The binder covers a surface made of exposed β-strands, neighbouring loops and a helix on its target, a YitH/HolE acetyltransferase (GNAT) domain-containing protein. It is a 93-residue minibinder that pairs one strand with the target's strands and lays its second helix across the adjoining face.

Target sequence: MLEKFDPSEIIEKDRKIFGGDRRTIIESLIERSSEFAAVAENNGGFLLGRDGRTATHIGPISANSPKTAIALLNHALTTLSGTVFIDACNHQNKFIVQLEKYGFRRQRPFLRMAKGYTNKLGQPEKMFAMAGPELG

Starting binder: QPLPAFAPPGAPPVVQPAQALIANGRKPLKDLMKQLSKERGRPLTPEEVAEIAEAELRKETAEFLREVLRRMREEGTASPESFEYYRQALESL

This is the structural model for those sequences.
């Protein structure tokens, strides 16, 4: 069930799962996805994105389980029409299979490379979709 | 040139493999292909449809990043490193 957002809770959960502080990005995404954004019960996950004139990008999607991530996605897709992009994390096989069942077509895989850094940050098992190649 | 590597502020970035996917809401993607083919006056391949949609997404992403950079400057809360990474991302679009 979608409830009123608490931005600080979303920002804190994103920081922990993503492995870095991107407060301004998250705040901006909350503003740009108010029509389709969703938060799961008990801080179980969130879905944000960016609306646009001709295309909507869904992401990030972070959740404690694939079931929660799929429920968040279902909520957004009920509201959205037109072109929709998702950058799904490759390790989330169940989520990608569900996207294909919803009619998403794979385009192109990509890797995001770090500039000279590697670190054990974040909780990648709770990441289902990225905010985008430019955003993380 | 590839896009600048994404580096989350305050922490080293992690490589995250991902798969881009596209849909036409809950409608068949073929309807989008037909619409765009009509607008262009010729049949389009699925790859061409994706490229057109991705170009529009890039324009929207650039607009979004301009807004983010403006907020970072006005609020003064972002590190110079963070600002520079998003500025470079915008320039690459």
């Amino acid at each position: 069930m979608l409830e009123k957002f608490d931005p600080s809770e979303i920002i804190e959960k994103d920081r922990k799962i993503f492995g870095g502080d991107r407060r301004t990005i998250i705040e901006s995404l909350i503003e740009r996805s108010s029509e389709f954004a969703a938060v799961a019960e008990n801080n179980g996950g969130f879905l944000l994105g960016r609306d646009g004139r001709t295309a909507t990008h869904i992401g990030p999607i972070s959740a404690n389980s694939p079931k929660t991530a799929i429920a968040l996605l279902n909520h957004a897709l009920t509201t959205l029409s037109g072109t929709v992009f998702i950058d799904a994390c490759n390790h989330q096989n169940k989520f990608i299979v569900q996207l294909e069942k919803y009619g998403f077509r794979r385009q192109r895989p990509f890797l995001r490379m770090a500039k000279g850094y590697t670190n054990k940050l974040g909780q990648p098992e709770k990441m289902f979709a990225m905010a985008g190649p430019e955003l993380g | 040139q590839p896009l600048p590597a994404f580096a989350p502020p305050g922490a080293p970035p992690v490589v995250q493999p991902a798969q881009a996917l596209i849909a036409n809401g809950r409608k068949p993607l073929k309807d989008l292909m037909k619409q765009l083919s009509k607008e262009r006056g010729r049949p389009l391949t699925p790859e061409e449809v994706a490229e057109i949609a991705e170009a529009e997404l890039r324009k929207e992403t650039a607009e979004f990043l301009r807004e983010v950079l403006r907020r970072m400057r006005e609020e003064g809360t972002a590190s110079p490193e963070s600002f520079e990474y998003y500025r470079q991302a915008l320039e690459s679009l």

All structures and binding outcomes here come from computation, not measurement. Each step mutates the incumbent, the best binder so far, and mutations carry forward only when a variant replaces it.

## Step 1

What does R26F/L93D do, given that these loop residues rest against target L77 and E134, respectively?

Result: The pair is predicted to be tolerated, without advantage. F26 keeps the contact with target L77, while D93 puts a negative charge beside target E134. New bonds elsewhere, including a salt bridge from binder E54 to target R108, may offset that repulsion.

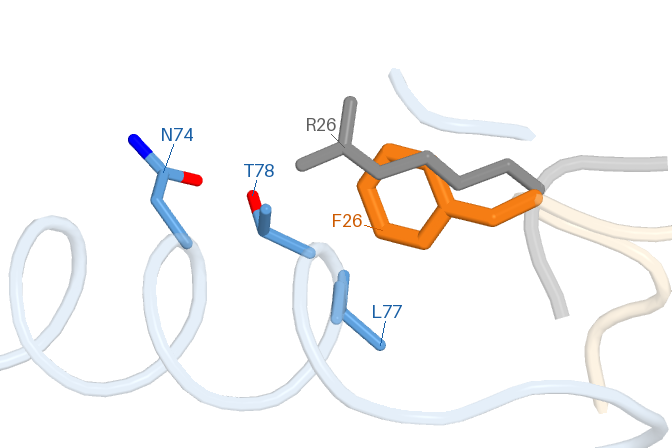
R26F with target N74, L77 and T78, showing the old side chain in gray, the new in orange and target residues in blue. Here and below, any dashes link polar atoms that lie close in one sampled model; the discussion ignores those that don't recur across predictions.

## Step 2

Binder P12 grazes target Y117 and L121, E56 hydrogen-bonds to target T54, and R71 forms salt bridges with target E27 and E31 and a hydrogen bond with S28. How does P12M/E56Q/R71A fare?

Result: It is predicted to weaken binding. The pose shifts and M12 reaches target F18, but Q56 and A71 make only marginal contact. Losing the positive charge opposite the target's acidic helix is a plausible cause.

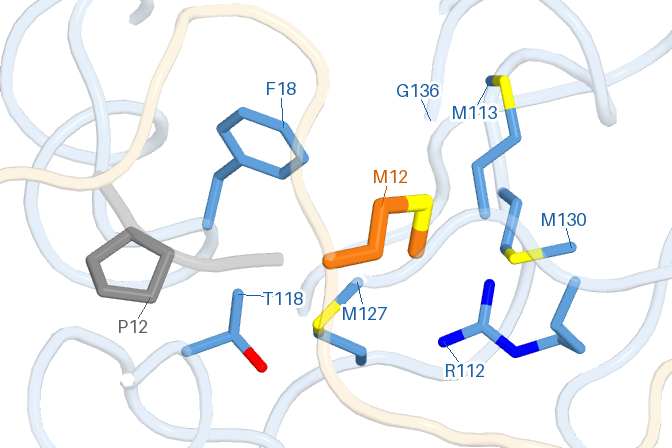
P12M with target F18, M113 and M130, the old binder overlaid on the new pose.

## Step 3

In the binder's second helix, L57 lies against target H57 and F85, and M72 against target T24; binder Y85 has no stable contact. What follows from L57I/M72F/Y85T?

Result: The combination is predicted to be severely damaging. No reliable placement emerges, so contacts cannot explain it, though β-branched isoleucine or bulky phenylalanine might disturb the helix's fit.

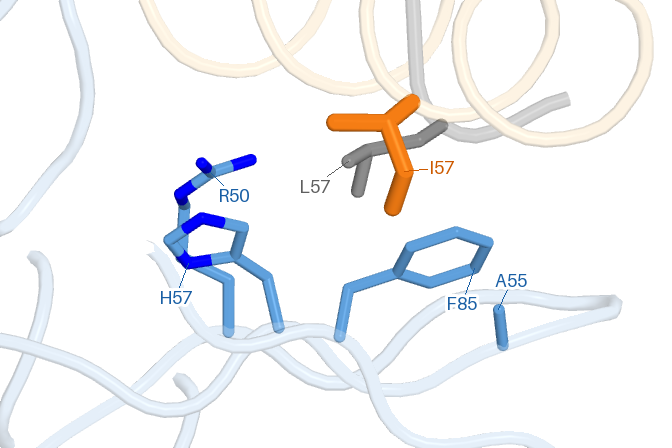
L57I with target R50, A55, H57 and F85.

## Step 4

What about P12G/E60W, which replaces a peripheral loop proline and a helical glutamate hydrogen-bonded to the backbone of target R53?

Result: This variant is predicted to bind far more weakly. G12 has no lasting contact, while W60 lies against target G52, T54, A55 and F85 and hydrogen-bonds to T54. The added packing may be a poor substitute for glutamate's bond to the backbone.

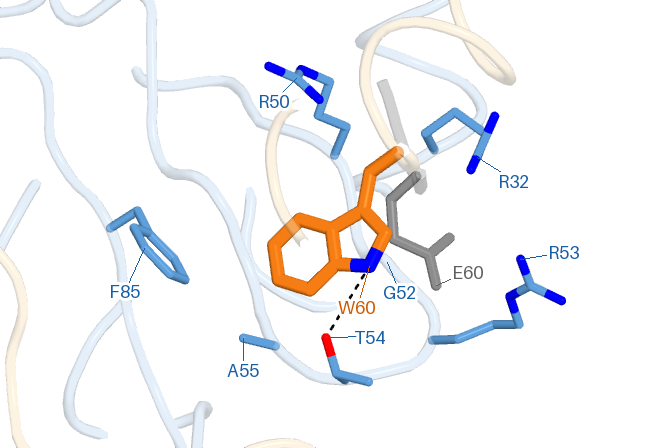
E60W with target G52, R53, T54, A55 and F85.

## Step 5

On the binder's strand, L21 pairs its backbone with target I86 and contacts target A88 and R106. What happens when L21S/E60R changes it along with the glutamate bonded to target R53?

Result: A large loss of binding is predicted. Both new residues merely brush the target, and both hydrogen bonds disappear. Serine probably offers too little nonpolar surface, and arginine may be unwelcome near target R50 and R53.

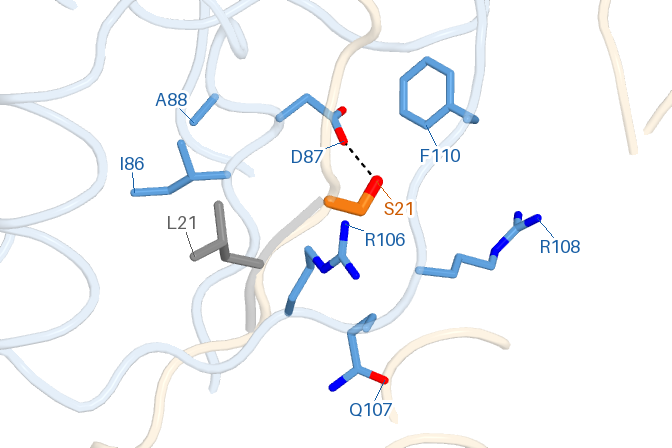
L21S with target I86, A88 and R106.

## Step 6

Binder I22 contacts target F85 and Q107 and pairs with the backbone of target R105, while binder R26 and E56 meet target L77 and T54. How does I22V/R26A/E56A compare?

Result: It is predicted to be damaging. V22 keeps the same partners, A26 touches target G82 instead, and A56 rests on target T54 without a hydrogen bond. The smaller side chains may together fill the interface less well.

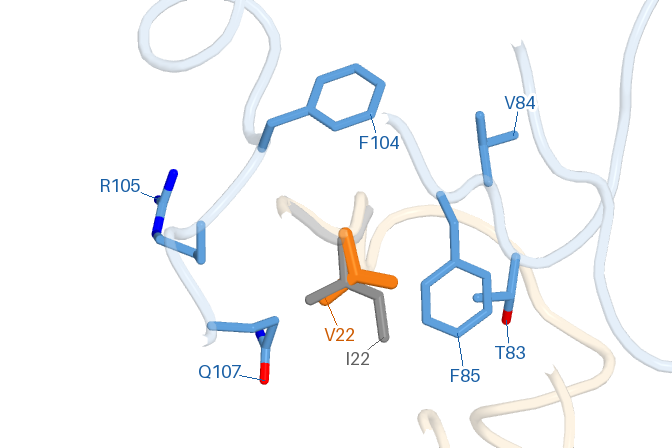
I22V with target F85, R105 and Q107.

## Step 7

Does P9R/E47L matter, when loop residue P9 only skims target G20 and D21, and helical E47 target R105?

Result: Predicted binding is essentially unchanged. Neither replacement holds a contact, suggesting that these positions contribute little.

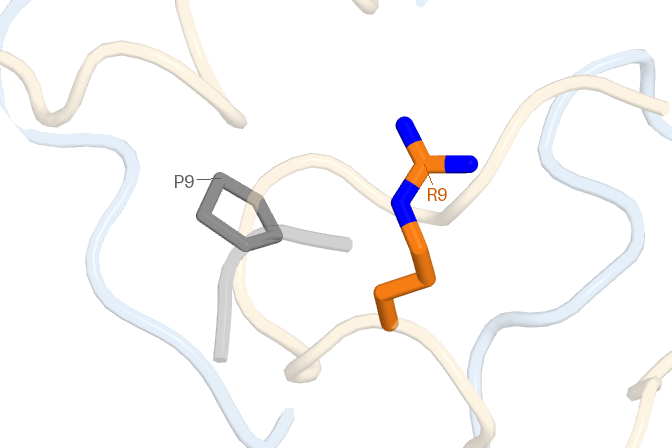
P9R, the old binder overlaid on the new pose, with no target residue near enough to draw.

## Step 8

Binder E60 bonds to target R53, and in the third helix Y86 contacts target I25 while A89 grazes target E134. What does E60Y/Y86F/A89V bring?

Result: It is predicted to weaken binding greatly. The complex cannot be modelled with confidence, leaving the new contacts unknown. Replacing E60 is again a suspect, though the other mutations may contribute.

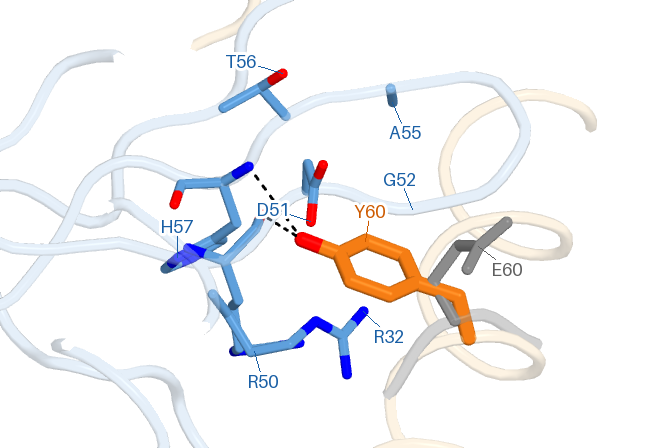
E60Y with target R32, R50, G52 and H57.

## Step 9

Loop residue V15 lightly touches target A114, and strand residue L21 meets target I86, A88 and R106. What comes of V15D/L21Y?

Result: The mutations are predicted to be tolerated, and the incumbent stays. D15 makes no stable contact. Y21 preserves the backbone bond and extends its packing to target L99, F104 and R105, so this site seems to have room for a ring.

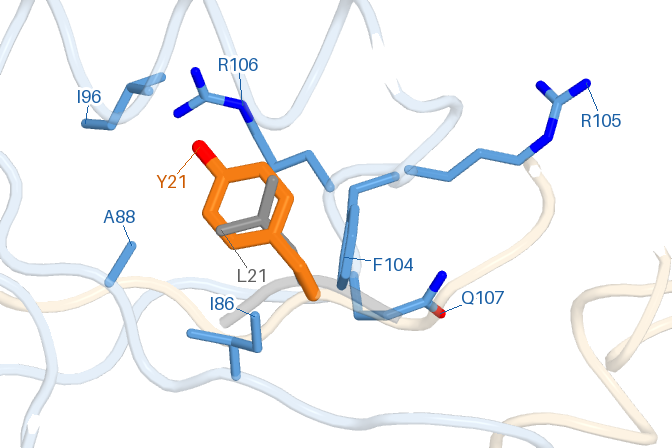
L21Y with target I86, A88, F104 and R106.

## Step 10

In the binder's opening loop, F6 contacts target E134, P8 contacts target F18, and P12 skims target Y117 and L121. How does F6V/P8R/P12G perform?

Result: It is predicted to bind about as well as the incumbent. V6 loses its contact, and R8 and G12 only graze target Y117, so this loop packing appears dispensable. Tolerance of P12G here also points toward E60W as the problem in step 4.

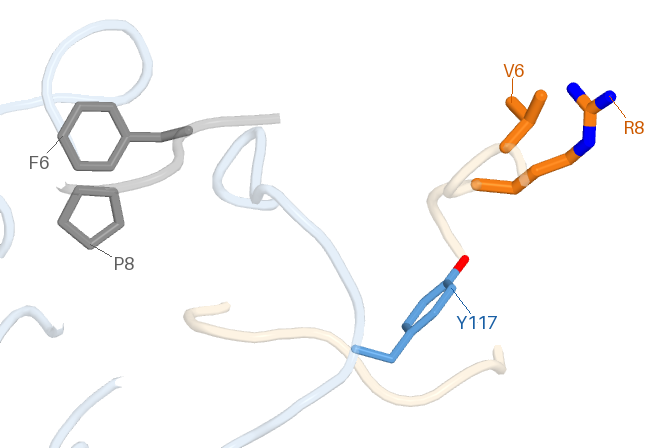
F6V and P8R with target Y117, the old binder overlaid on the new pose.

## Step 11

Binder F64, in the second helix, nestles among target S28, L29, R32, R50 and L135. Binder L3 has no regular partner, and E56 bonds to target T54. What is the effect of L3T/E56A/F64Y?

Result: The set is predicted to be highly damaging, and no dependable pose is found. Tyrosine's hydroxyl may not fit the site around F64, but E56A, also present in step 6, cannot be excluded.

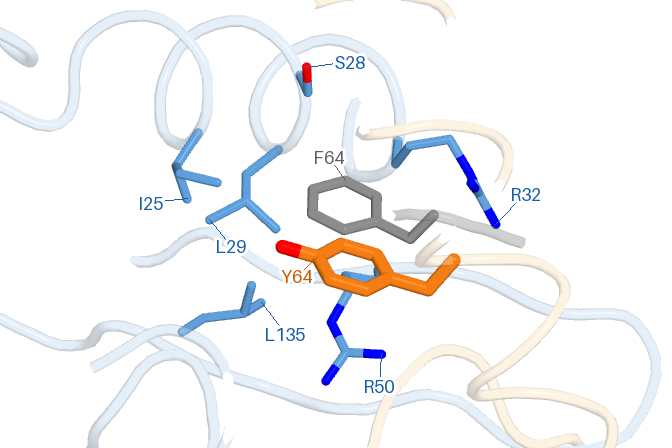
F64Y with target S28, L29, R32, R50 and L135, the variant overlaid on the earlier pose.

## Step 12

Loop residues P13 and R26 contact target Y117 and L77, while strand residue A18 sits loosely near target A88 and N90. Where does P13V/A18S/R26W lead?

Result: It is predicted to be neutral. V13 and S18 gain backbone hydrogen bonds with target A114 and F110, and W26 barely reaches target L77. Losses elsewhere, including binder P8's contact with target F18, may cancel the gains.

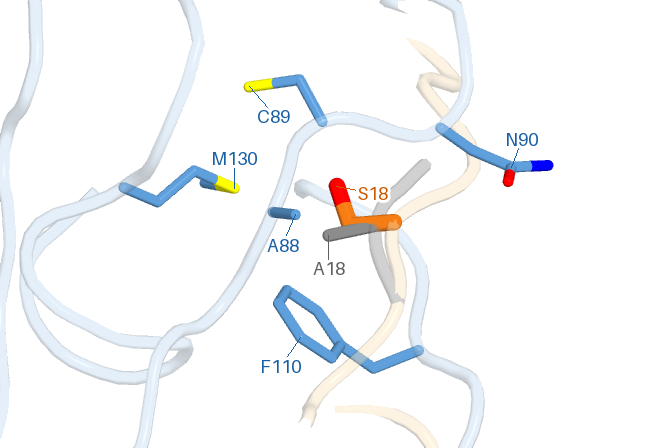
A18S with target A88, N90 and F110.

## Step 13

Just before the strand, binder P17 leans on target L111; within it, Q19 pairs with the backbone of target A88. What does P17E/Q19V change?

Result: The variant is predicted to bind more tightly and becomes the incumbent. E17 only brushes target N90, and V19 trades the backbone bond for packing against target R106. These contacts do not readily explain the gain, although valine's preference for strands and the removal of a rigid proline could help.

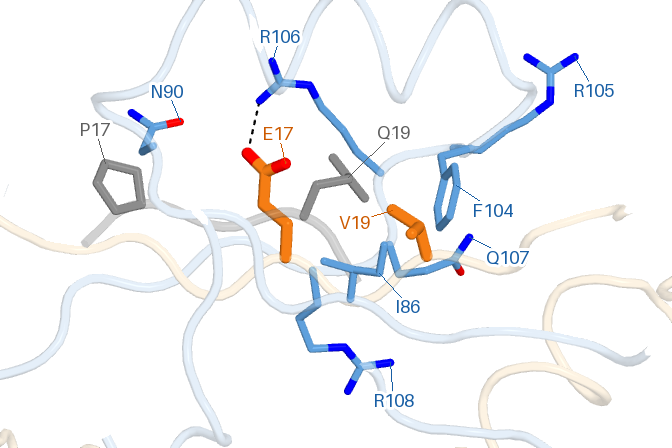
P17E/Q19V with target I86, N90 and R106, the old binder overlaid on the new pose.

## Step 14

In this incumbent, E17 skims target N90, while E60 touches target G52 and bonds to the backbone of target R53. How does E17L/E60D do?

Result: It is predicted to bind more weakly. D60 keeps glutamate's contacts, but the pose shifts, with L17 pairing with target I86 and contacting target L99 and R106. This suggests a less favorable strand alignment, though the shorter acid could also matter.

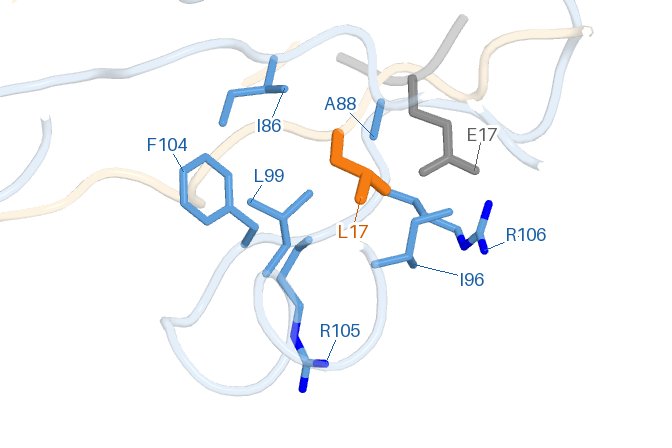
E17L with target I86, L99 and R106.

## Step 15

Strand residue A23 now lacks a stable contact, first-helix Q35 grazes target R53, and R71 bonds to target E27, S28 and E31. What happens with A23S/Q35N/R71Q?

Result: The mutations are predicted to be damaging. S23 and Q71 scarcely reach the target, and N35 has no lasting partner. As in step 2, losing R71's salt bridges is a likely contributor.

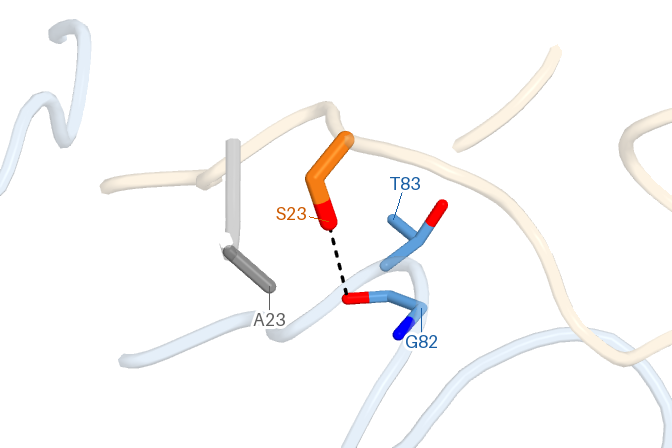
A23S with target G82 and T83, the old binder overlaid on the new pose.

## Step 16

Strand residue A20 now only brushes target R105 and Q107, while binder A23 and second-helix P46 hold no contacts. What does A20R/A23G/P46L yield?

Result: It is predicted to strengthen binding and replaces the incumbent. In a shifted pose, R20 forms a salt bridge with target D87, rests on target F85 and makes backbone bonds with target Q107 and R108. G23 pairs with target V84, and L46 contacts target R105. Fuller strand pairing and matched charge probably help, but no single mutation can be credited.

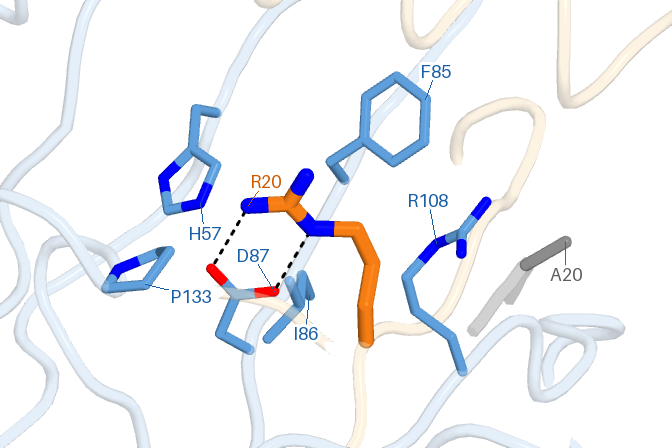
A20R with target F85, D87 and R108, the old binder overlaid on the new pose.

## The resulting design

The best design carries P17E/Q19V/A20R/A23G/P46L. It is predicted to bind far more tightly than the start, with a confidently modelled interface.

Final binder: QPLPAFAPPGAPPVVQEAVRLIGNGRKPLKDLMKQLSKERGRPLTLEEVAEIAEAELRKETAEFLREVLRRMREEGTASPESFEYYRQALESL

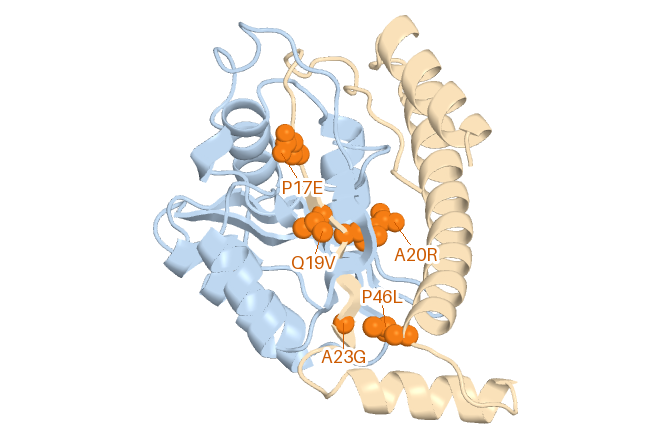
The final complex, with the target pale blue, the binder pale orange and side chains that differ from the start as orange spheres.

## What does this target want from a binder?

The predictions favor a binder strand, around positions 17 to 23, that pairs with target V84 to N90 on one side and R105 to F110 on the other. The favored combination has valine at 19, arginine at 20 facing target D87, leucine or tyrosine at 21, isoleucine at 22 and glycine at 23.

On the second helix, they favor keeping L57 against target H57 and F85, E60 at the backbone of target R53, F64 between target L29 and L135, and positively charged R71 opposite target E27 and E31. The binder's opening loop is more forgiving.

They argue against aromatic or positive residues at binder position 60, serine at 21, neutral residues at 71, and assuming that L57I or F64Y is harmless. Because every mutation comes with others, each of these preferences remains an inference.